Interviewer: The target is the pilus assembly protein PilZ: MLNHDEKRDYIRMDVDCDITYKLADSSEVSTGKCTTLSGAGVSFIADRPFDIGLAMEVSIMPKTQITPPMTAFIEVVRSVKQGDGSYEIAASIKSIKGN

The starting minibinder is: SNKELEKMRKELKEYLLKILKKMGLQPGKDSKVPIGKDKVVTLSKEQAREAIVALSVLMEKAIENGKSKEEVKQELDNLAQRIKDNIKKLQ

Co-folded model of the target and the binder:
Amino acid sequence: MLNHDEKRDYIRMDVDCDITYKLADSSEVSTGKCTTLSGAGVSFIADRPFDIGLAMEVSIMPKTQITPPMTAFIEVVRSVKQGDGSYEIAASIKSIKGN
Amino acid sequence: SNKELEKMRKELKEYLLKILKKMGLQPGKDSKVPIGKDKVVTLSKEQAREAIVALSVLMEKAIENGKSKEEVKQELDNLAQRIKDNIKKLQ
């Protein structure tokens, strides 16, 4: 879609930006590093795993100063332990909070 | 119906492409974004790609959540304007 063909629905973009995340029923906010973003979903690095199906609210903080933060409601699809002990969380985007 | 949804999605993709063209946003190379009567700001590939992805994600999720064509166009216009306003702040 974005990189040159605009023929593919699932082109993801590798990003390197901050993300905040919280469980839907909690006010405790954590920070992590967003690694991919697409219409299908988001992935980010966290310090712990989350069960499949958990609902979370995230705020994606773009690296550049021209794109405003994006707040999304997501559902965890998987948590994968990394070699350094962190976790890559993959999640589907269910909706974008109030534009 | 499925045909009506496909038609709407195609029309909205075309609308997004028009927004990107009007803003001067392009993937793969620097973008030259008009921000005023005689002013243009050059954006890096990274800046442009980030903005394009944000607009694309917004469009796709608004469609999936059942918003009308007019509602999606308005959301795209609003985000595009916020991006343009932020580009002006780089001056």
């Amino acid at each position: 879609m974005l990189n040159h063909d605009e023929k593919r629905d699932y082109i993801r973009m590798d990003v390197d930006c901050d993300i905040t995340y919280k469980l839907a029923d909690s006010s405790e906010v954590s920070t992590g590093k967003c690694t991919t973003l697409s219409g299908a979903g988001v992935s980010f690095i966290a310090d712990r795993p989350f069960d499949i199906g958990l609902a979370m609210e995230v705020s994606i903080m773009p690296k550049t100063q021209i794109t405003p933060p994006m707040t999304a409601f997501i559902e965890v699809v998987r948590s994968v332990k990394q070699g350094d002990g962190s976790y890559e969380i993959a999640a589907s985007i269910k909706s974008i909070k109030g534009n | 119906s499925n045909k009506e949804l496909e038609k709407m999605r195609k029309e909205l993709k075309e609308y997004l492409l028009k927004i990107l063209k009007k803003m001067g946003l392009q993937p793969g190379k620097d973008s030259k974004v008009p921000i005023g009567k005689d002013k243009v700001v050059t954006l890096s590939k990274e800046q442009a790609r980030e903005a394009i992805v944000a607009l694309s994600v917004l469009m796709e999720k608004a469609i999936e959540n059942g918003k009308s064509k007019e509602e999606v166009k308005q959301e795209l216009d609003n985000l595009a304007q916020r991006i343009k306003d932020n580009i002006k702040k780089l001056q």

Designer: All structures and binding effects discussed here are computed, not measured.

Interviewer: Would the binder mutations L43H, A51L and E75L together change predicted binding?

Designer: Yes, it becomes far weaker. Originally, binder L43 rests against target I66, while A51 grazes target I66 and T67, and E75 grazes target N99. The variant has no reliable placement. Histidine may suit the greasy I66 poorly, or leucine may crowd that loop, but the effects can't be separated. The starting design remains the running best.

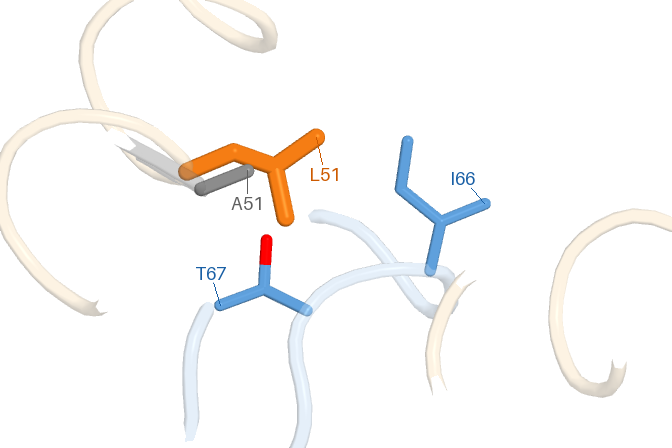
A51L beside target I66 and T67, with the old side chain gray, the new one orange and target residues blue. These views use one predicted model apiece and draw its polar contacts as dashes; the text follows the consensus of the predictions, so the two can differ.

Interviewer: Does E50D with S56V do anything to binding?

Designer: It greatly weakens predicted binding, so neither is kept. Binder E50, on helix 2, hydrogen-bonds to target K63, T64 and T67, while binder S56 has no steady contact. Shorter aspartate might miss those bonds, and valine tends to suit helices poorly, but the variant's position is too uncertain to tell.

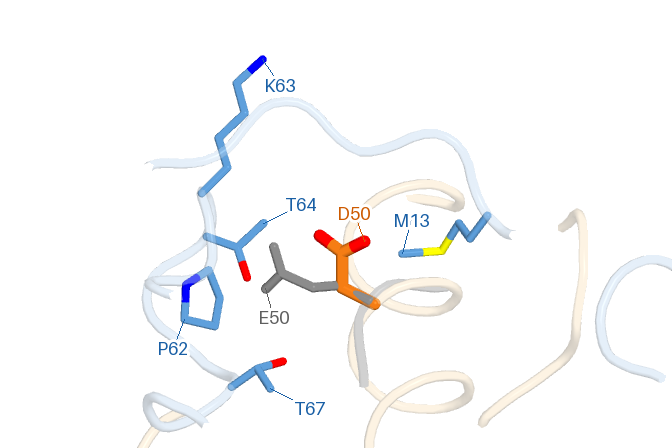
E50D laid onto the earlier pose, near target P62, K63, T64 and T67.

Interviewer: Describe the change in predicted affinity from R82E.

Designer: It holds steady, and R82 stays. Either side chain at this helix 3 position lies against target P68, suggesting that the contact depends on the carbon stem more than the charge. Binder Q47 also loses contact with target I66, at no evident cost.

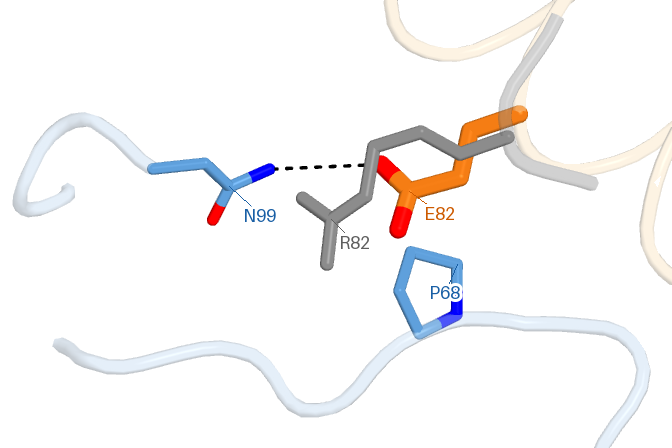
R82E near target P68 and N99.

Interviewer: Is the N86F variant worse at binding than the running best?

Designer: Yes, it's predicted to be worse and is dropped. Binder N86, on helix 3, touches target I66 and hydrogen-bonds to its backbone. Phenylalanine's side chain can't make that bond, which may be why no dependable pose emerges.

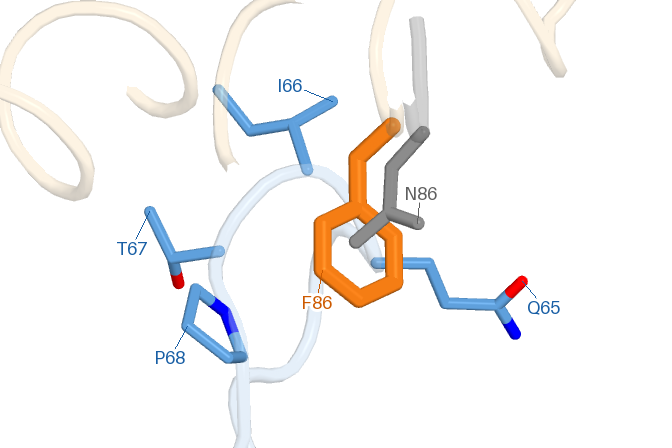
N86F beside target Q65, I66, T67 and P68.

Interviewer: Does a variant with V57T, E60F and E75Q bind less well?

Designer: Yes, less well in the prediction, so it's set aside. Binder V57 sits against target L37, S38 and M70, whereas binder E60 and E75 make little or no contact. Threonine would put a hydroxyl into a largely nonpolar patch, though with three mutations and an uncertain pose, that's only a possible cause.

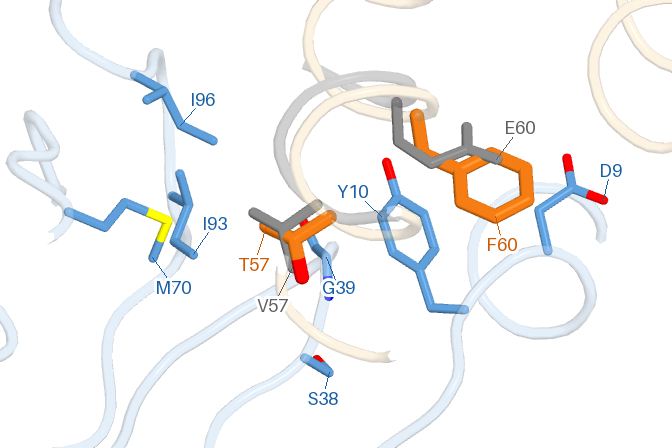
V57T and E60F near target Y10, S38, G39 and M70.

Interviewer: How's binding affected by Q47E, E50D and E64D?

Designer: Predicted binding improves, making this the running best. Binder E47 still touches target T64 and I66, and binder position 64 still lacks a steady partner. D50 gives up glutamate's hydrogen bonds and touches only target P62. Meanwhile, the binder's A51 backbone bonds to target T67, its N86 bonds to the target's Q65 backbone, and its E60 meets target G39. The loop may settle differently against the binder. Since E50D is tolerated here, the earlier loss may reflect S56V or the absence of these companions.

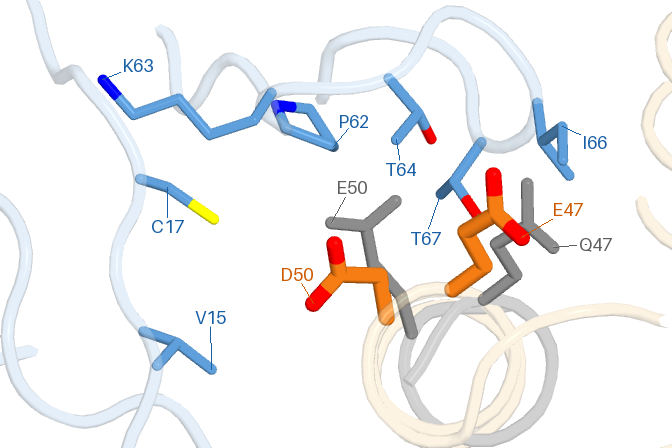
E50D and Q47E beside target P62, T64, I66 and T67.

Interviewer: Would E75K with N86D bind any differently from that new running best?

Designer: Yes, far more weakly by prediction, and both are discarded. Binder E75 only brushes target N99, but binder N86 bonds to the backbone of target Q65 and I66. Aspartate lacks asparagine's hydrogen-bond donor, a plausible cause, although the pose is unresolved and E75K may contribute.

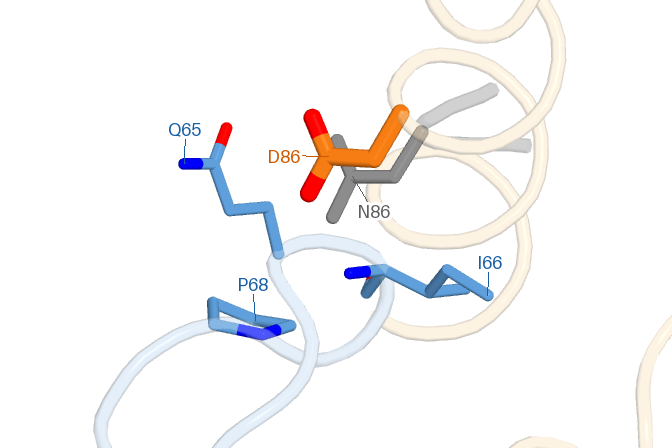
N86D beside target Q65, I66 and P68.

Interviewer: Does E60D with I63V do anything to binding?

Designer: Yes, it strengthens predicted binding, and both carry forward. Binder D60 touches target Y10 and G39 as glutamate did, and neither residue at 63 makes steady contact. Binder I52 gains contact with target M13, and binder V57 with target G39. Smaller side chains may let helix 2 sit more snugly, but neither mutation can be credited alone.

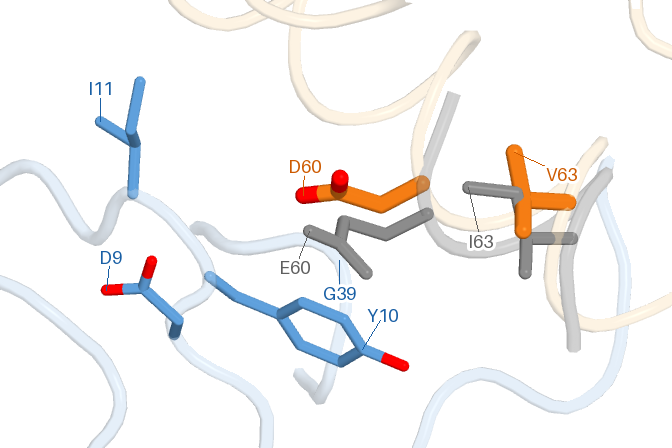
E60D and I63V with target D9, Y10, I11 and G39.

Interviewer: What happens to predicted affinity with N86W?

Designer: It falls sharply, so N86 stays. The bonds to the target's Q65 and I66 backbone disappear, and the binder adopts a different pose, with tryptophan against target I11. The bulky ring probably can't fit where asparagine does.

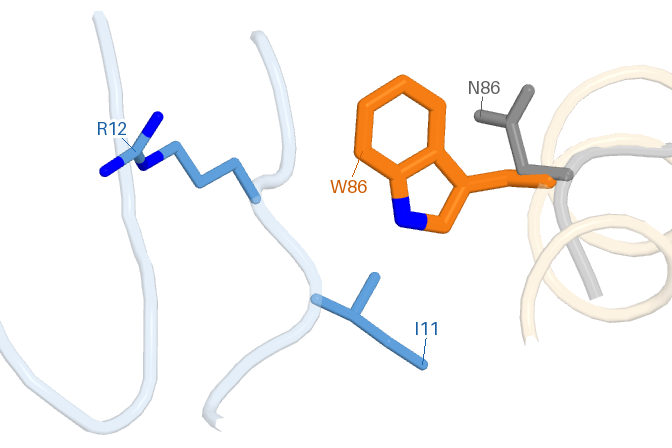
N86W near target I11 and R12, with the old binder laid onto the new pose.

Interviewer: Is the K61M variant worse at binding?

Designer: Yes, it's predicted to be far worse and is rejected. Methionine preserves this helix 2 position's packing against target G39, I93 and I96, but loses lysine's hydrogen bonds to the G39 and I93 backbone. Some packing against target Y10, M13 and V15 also goes, while binder D50 gains a bond to target T64. Lysine's amino group appears to anchor the helix.

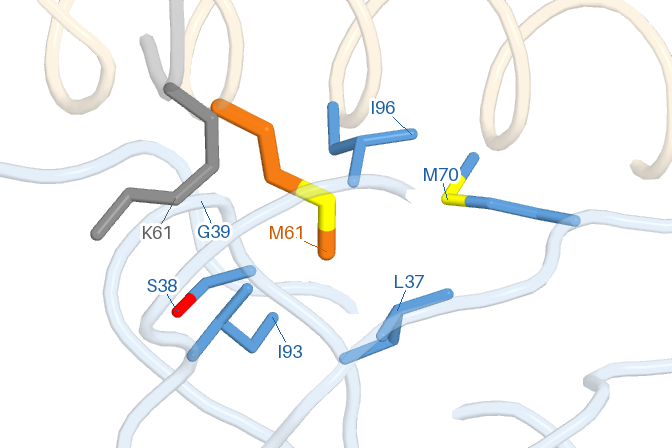
K61M beside target G39, I93 and I96.

Interviewer: Does the P27W variant bind less well?

Designer: Yes, much less well as modelled, so proline stays. This binder loop position switches from target L2 to M13, and binder R49 and I52 lose their hold on M13, though other contacts form. Tryptophan may compete with helix 2 for that methionine, or removing proline may loosen the loop.

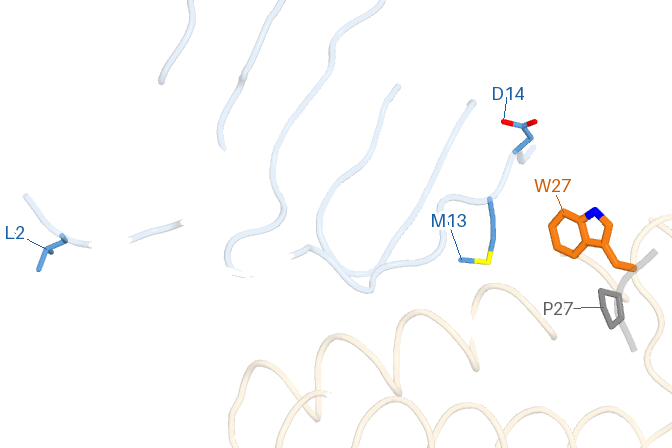
P27W near target L2, M13 and D14.

Interviewer: How's binding affected by R9K, A51P and V53Q?

Designer: Predicted binding suffers badly, and none is kept. Beforehand, binder R9 skims target Y10, the A51 backbone bonds to target T67, and V53 nestles against target M13 and L37. Afterwards there's no trustworthy pose. Proline could distort helix 2, and glutamine is polar for that patch, but this step isolates neither.

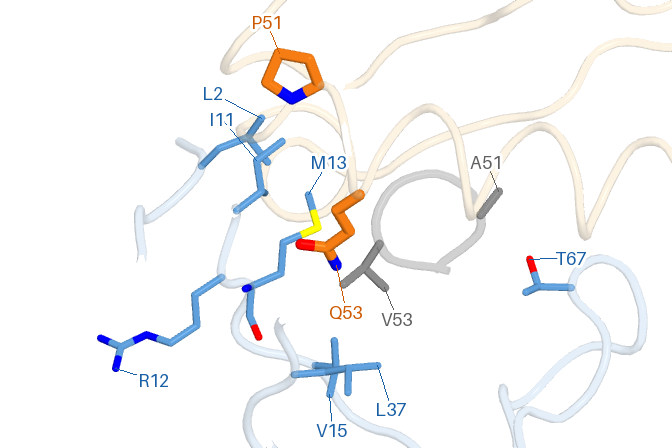
V53Q and A51P laid onto the earlier pose, near target M13, L37 and T67.

Interviewer: Would V53A with L58I leave binding any different?

Designer: Essentially no different in the prediction, so the running best stands. Binder A53 keeps target M13 but loses L37, while binder I58 reaches target I96, where leucine had no steady contact. Binder S56 also loses target I11. The gain and losses may cancel.

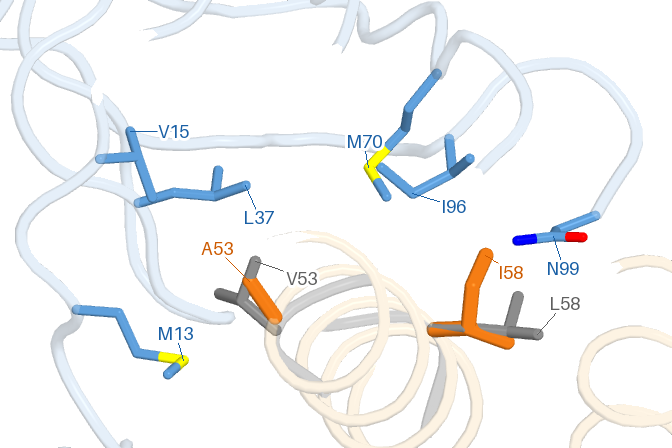
V53A and L58I near target M13, L37 and I96.

Interviewer: Does I87A do anything to binding at all?

Designer: Yes, predicted binding strengthens, giving a new running best. Isoleucine on binder helix 3 presses against target I66, whereas alanine hardly reaches it, and binder E47 gains a hydrogen bond to target T64. Removing bulk may give that target loop room to settle.

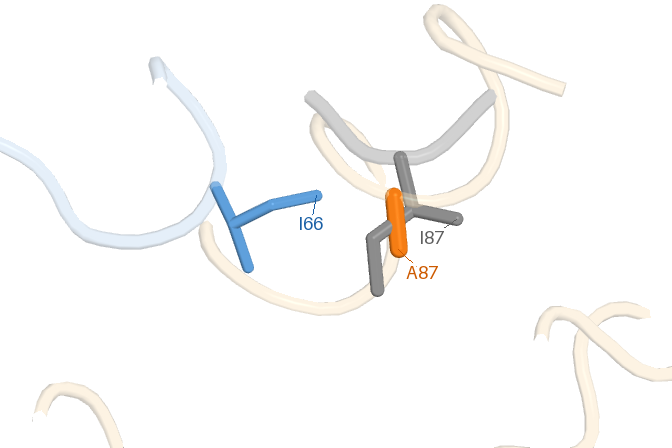
I87A beside target I66.

Interviewer: Describe the change in predicted affinity from E14K, R82E and K84L.

Designer: It stays about level, and they aren't adopted. Binder positions 14 and 84 have no steady target contact before or after, and position 82 again touches target P68 with either charge.

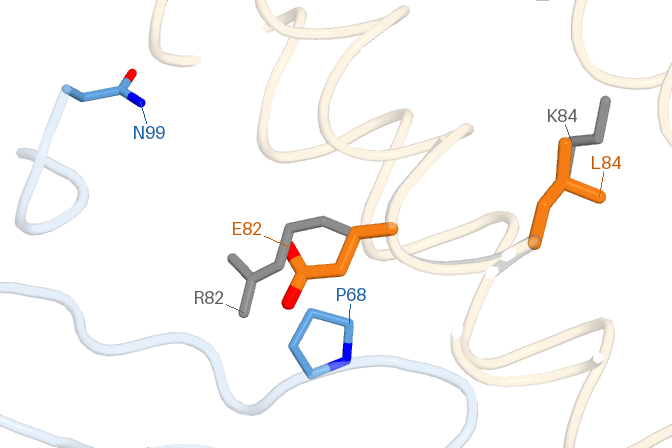
R82E and K84L with target P68 and N99.

Interviewer: Is a variant with R9I, S56F and R82M worse at binding?

Designer: Yes, far worse by prediction, so it's dropped. In the running best, R9 grazes target Y10, S56 lies against target I11, and R82 against target P68. Phenylalanine may be too large at 56, but the variant can't be placed reliably, so contacts don't settle the cause.

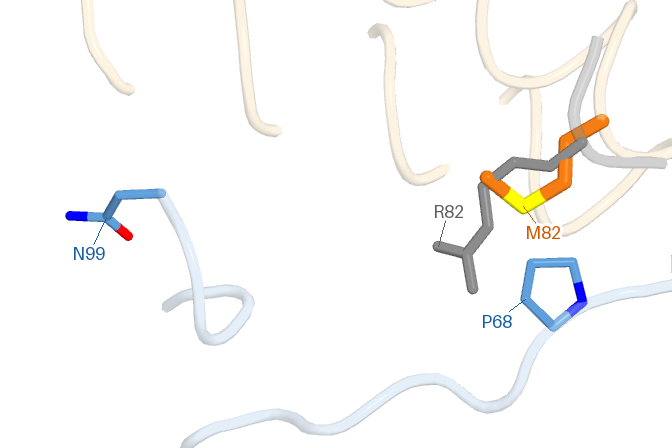
R82M near target P68 and N99.

Interviewer: Which design is best overall?

Designer: The one carrying Q47E, E50D, E60D, I63V, E64D and I87A. It has a confidently modelled interface and is predicted to bind far better than the start: SNKELEKMRKELKEYLLKILKKMGLQPGKDSKVPIGKDKVVTLSKEEARDAIVALSVLMDKAVDNGKSKEEVKQELDNLAQRIKDNAKKLQ

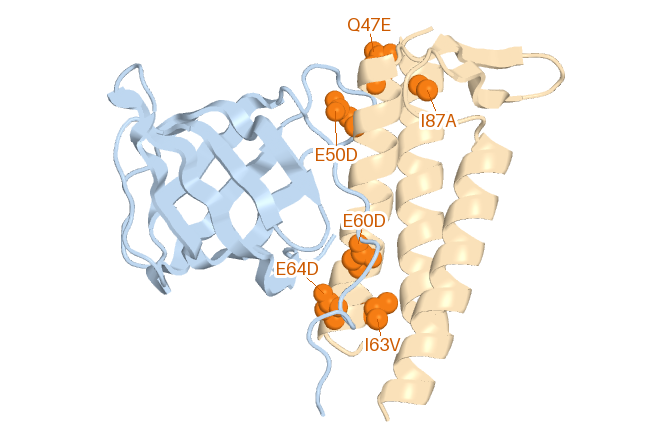
The final complex, with the target pale blue, the binder pale orange and side chains that differ from the start as orange spheres.

Interviewer: What does this target want from a binder?

Designer: The predictions favor hydrogen-bond donors facing the target's backbone: binder K61 for target G39 and I93, and binder N86 for target Q65 and I66. Single mutations support both. Binder K13 also forms a salt bridge with target D9, and binder N65 bonds to the target's K94 backbone, though neither is tested.

They also favor modest nonpolar side chains at binder 53 and 57, covering target M13, L37 and M70, with binder L43 and L90 against target I66. Compact residues fare well: alanine at binder 87 and, within combined mutations, aspartate at 50 and 60. Binder 82 accepts either charge.

They disfavor aromatic rings at binder 86, tryptophan at 27 and methionine at 61. Less certainly, since the evidence comes from combinations, they favor keeping binder A51 and S56 small and avoiding polar groups at 53 and 57.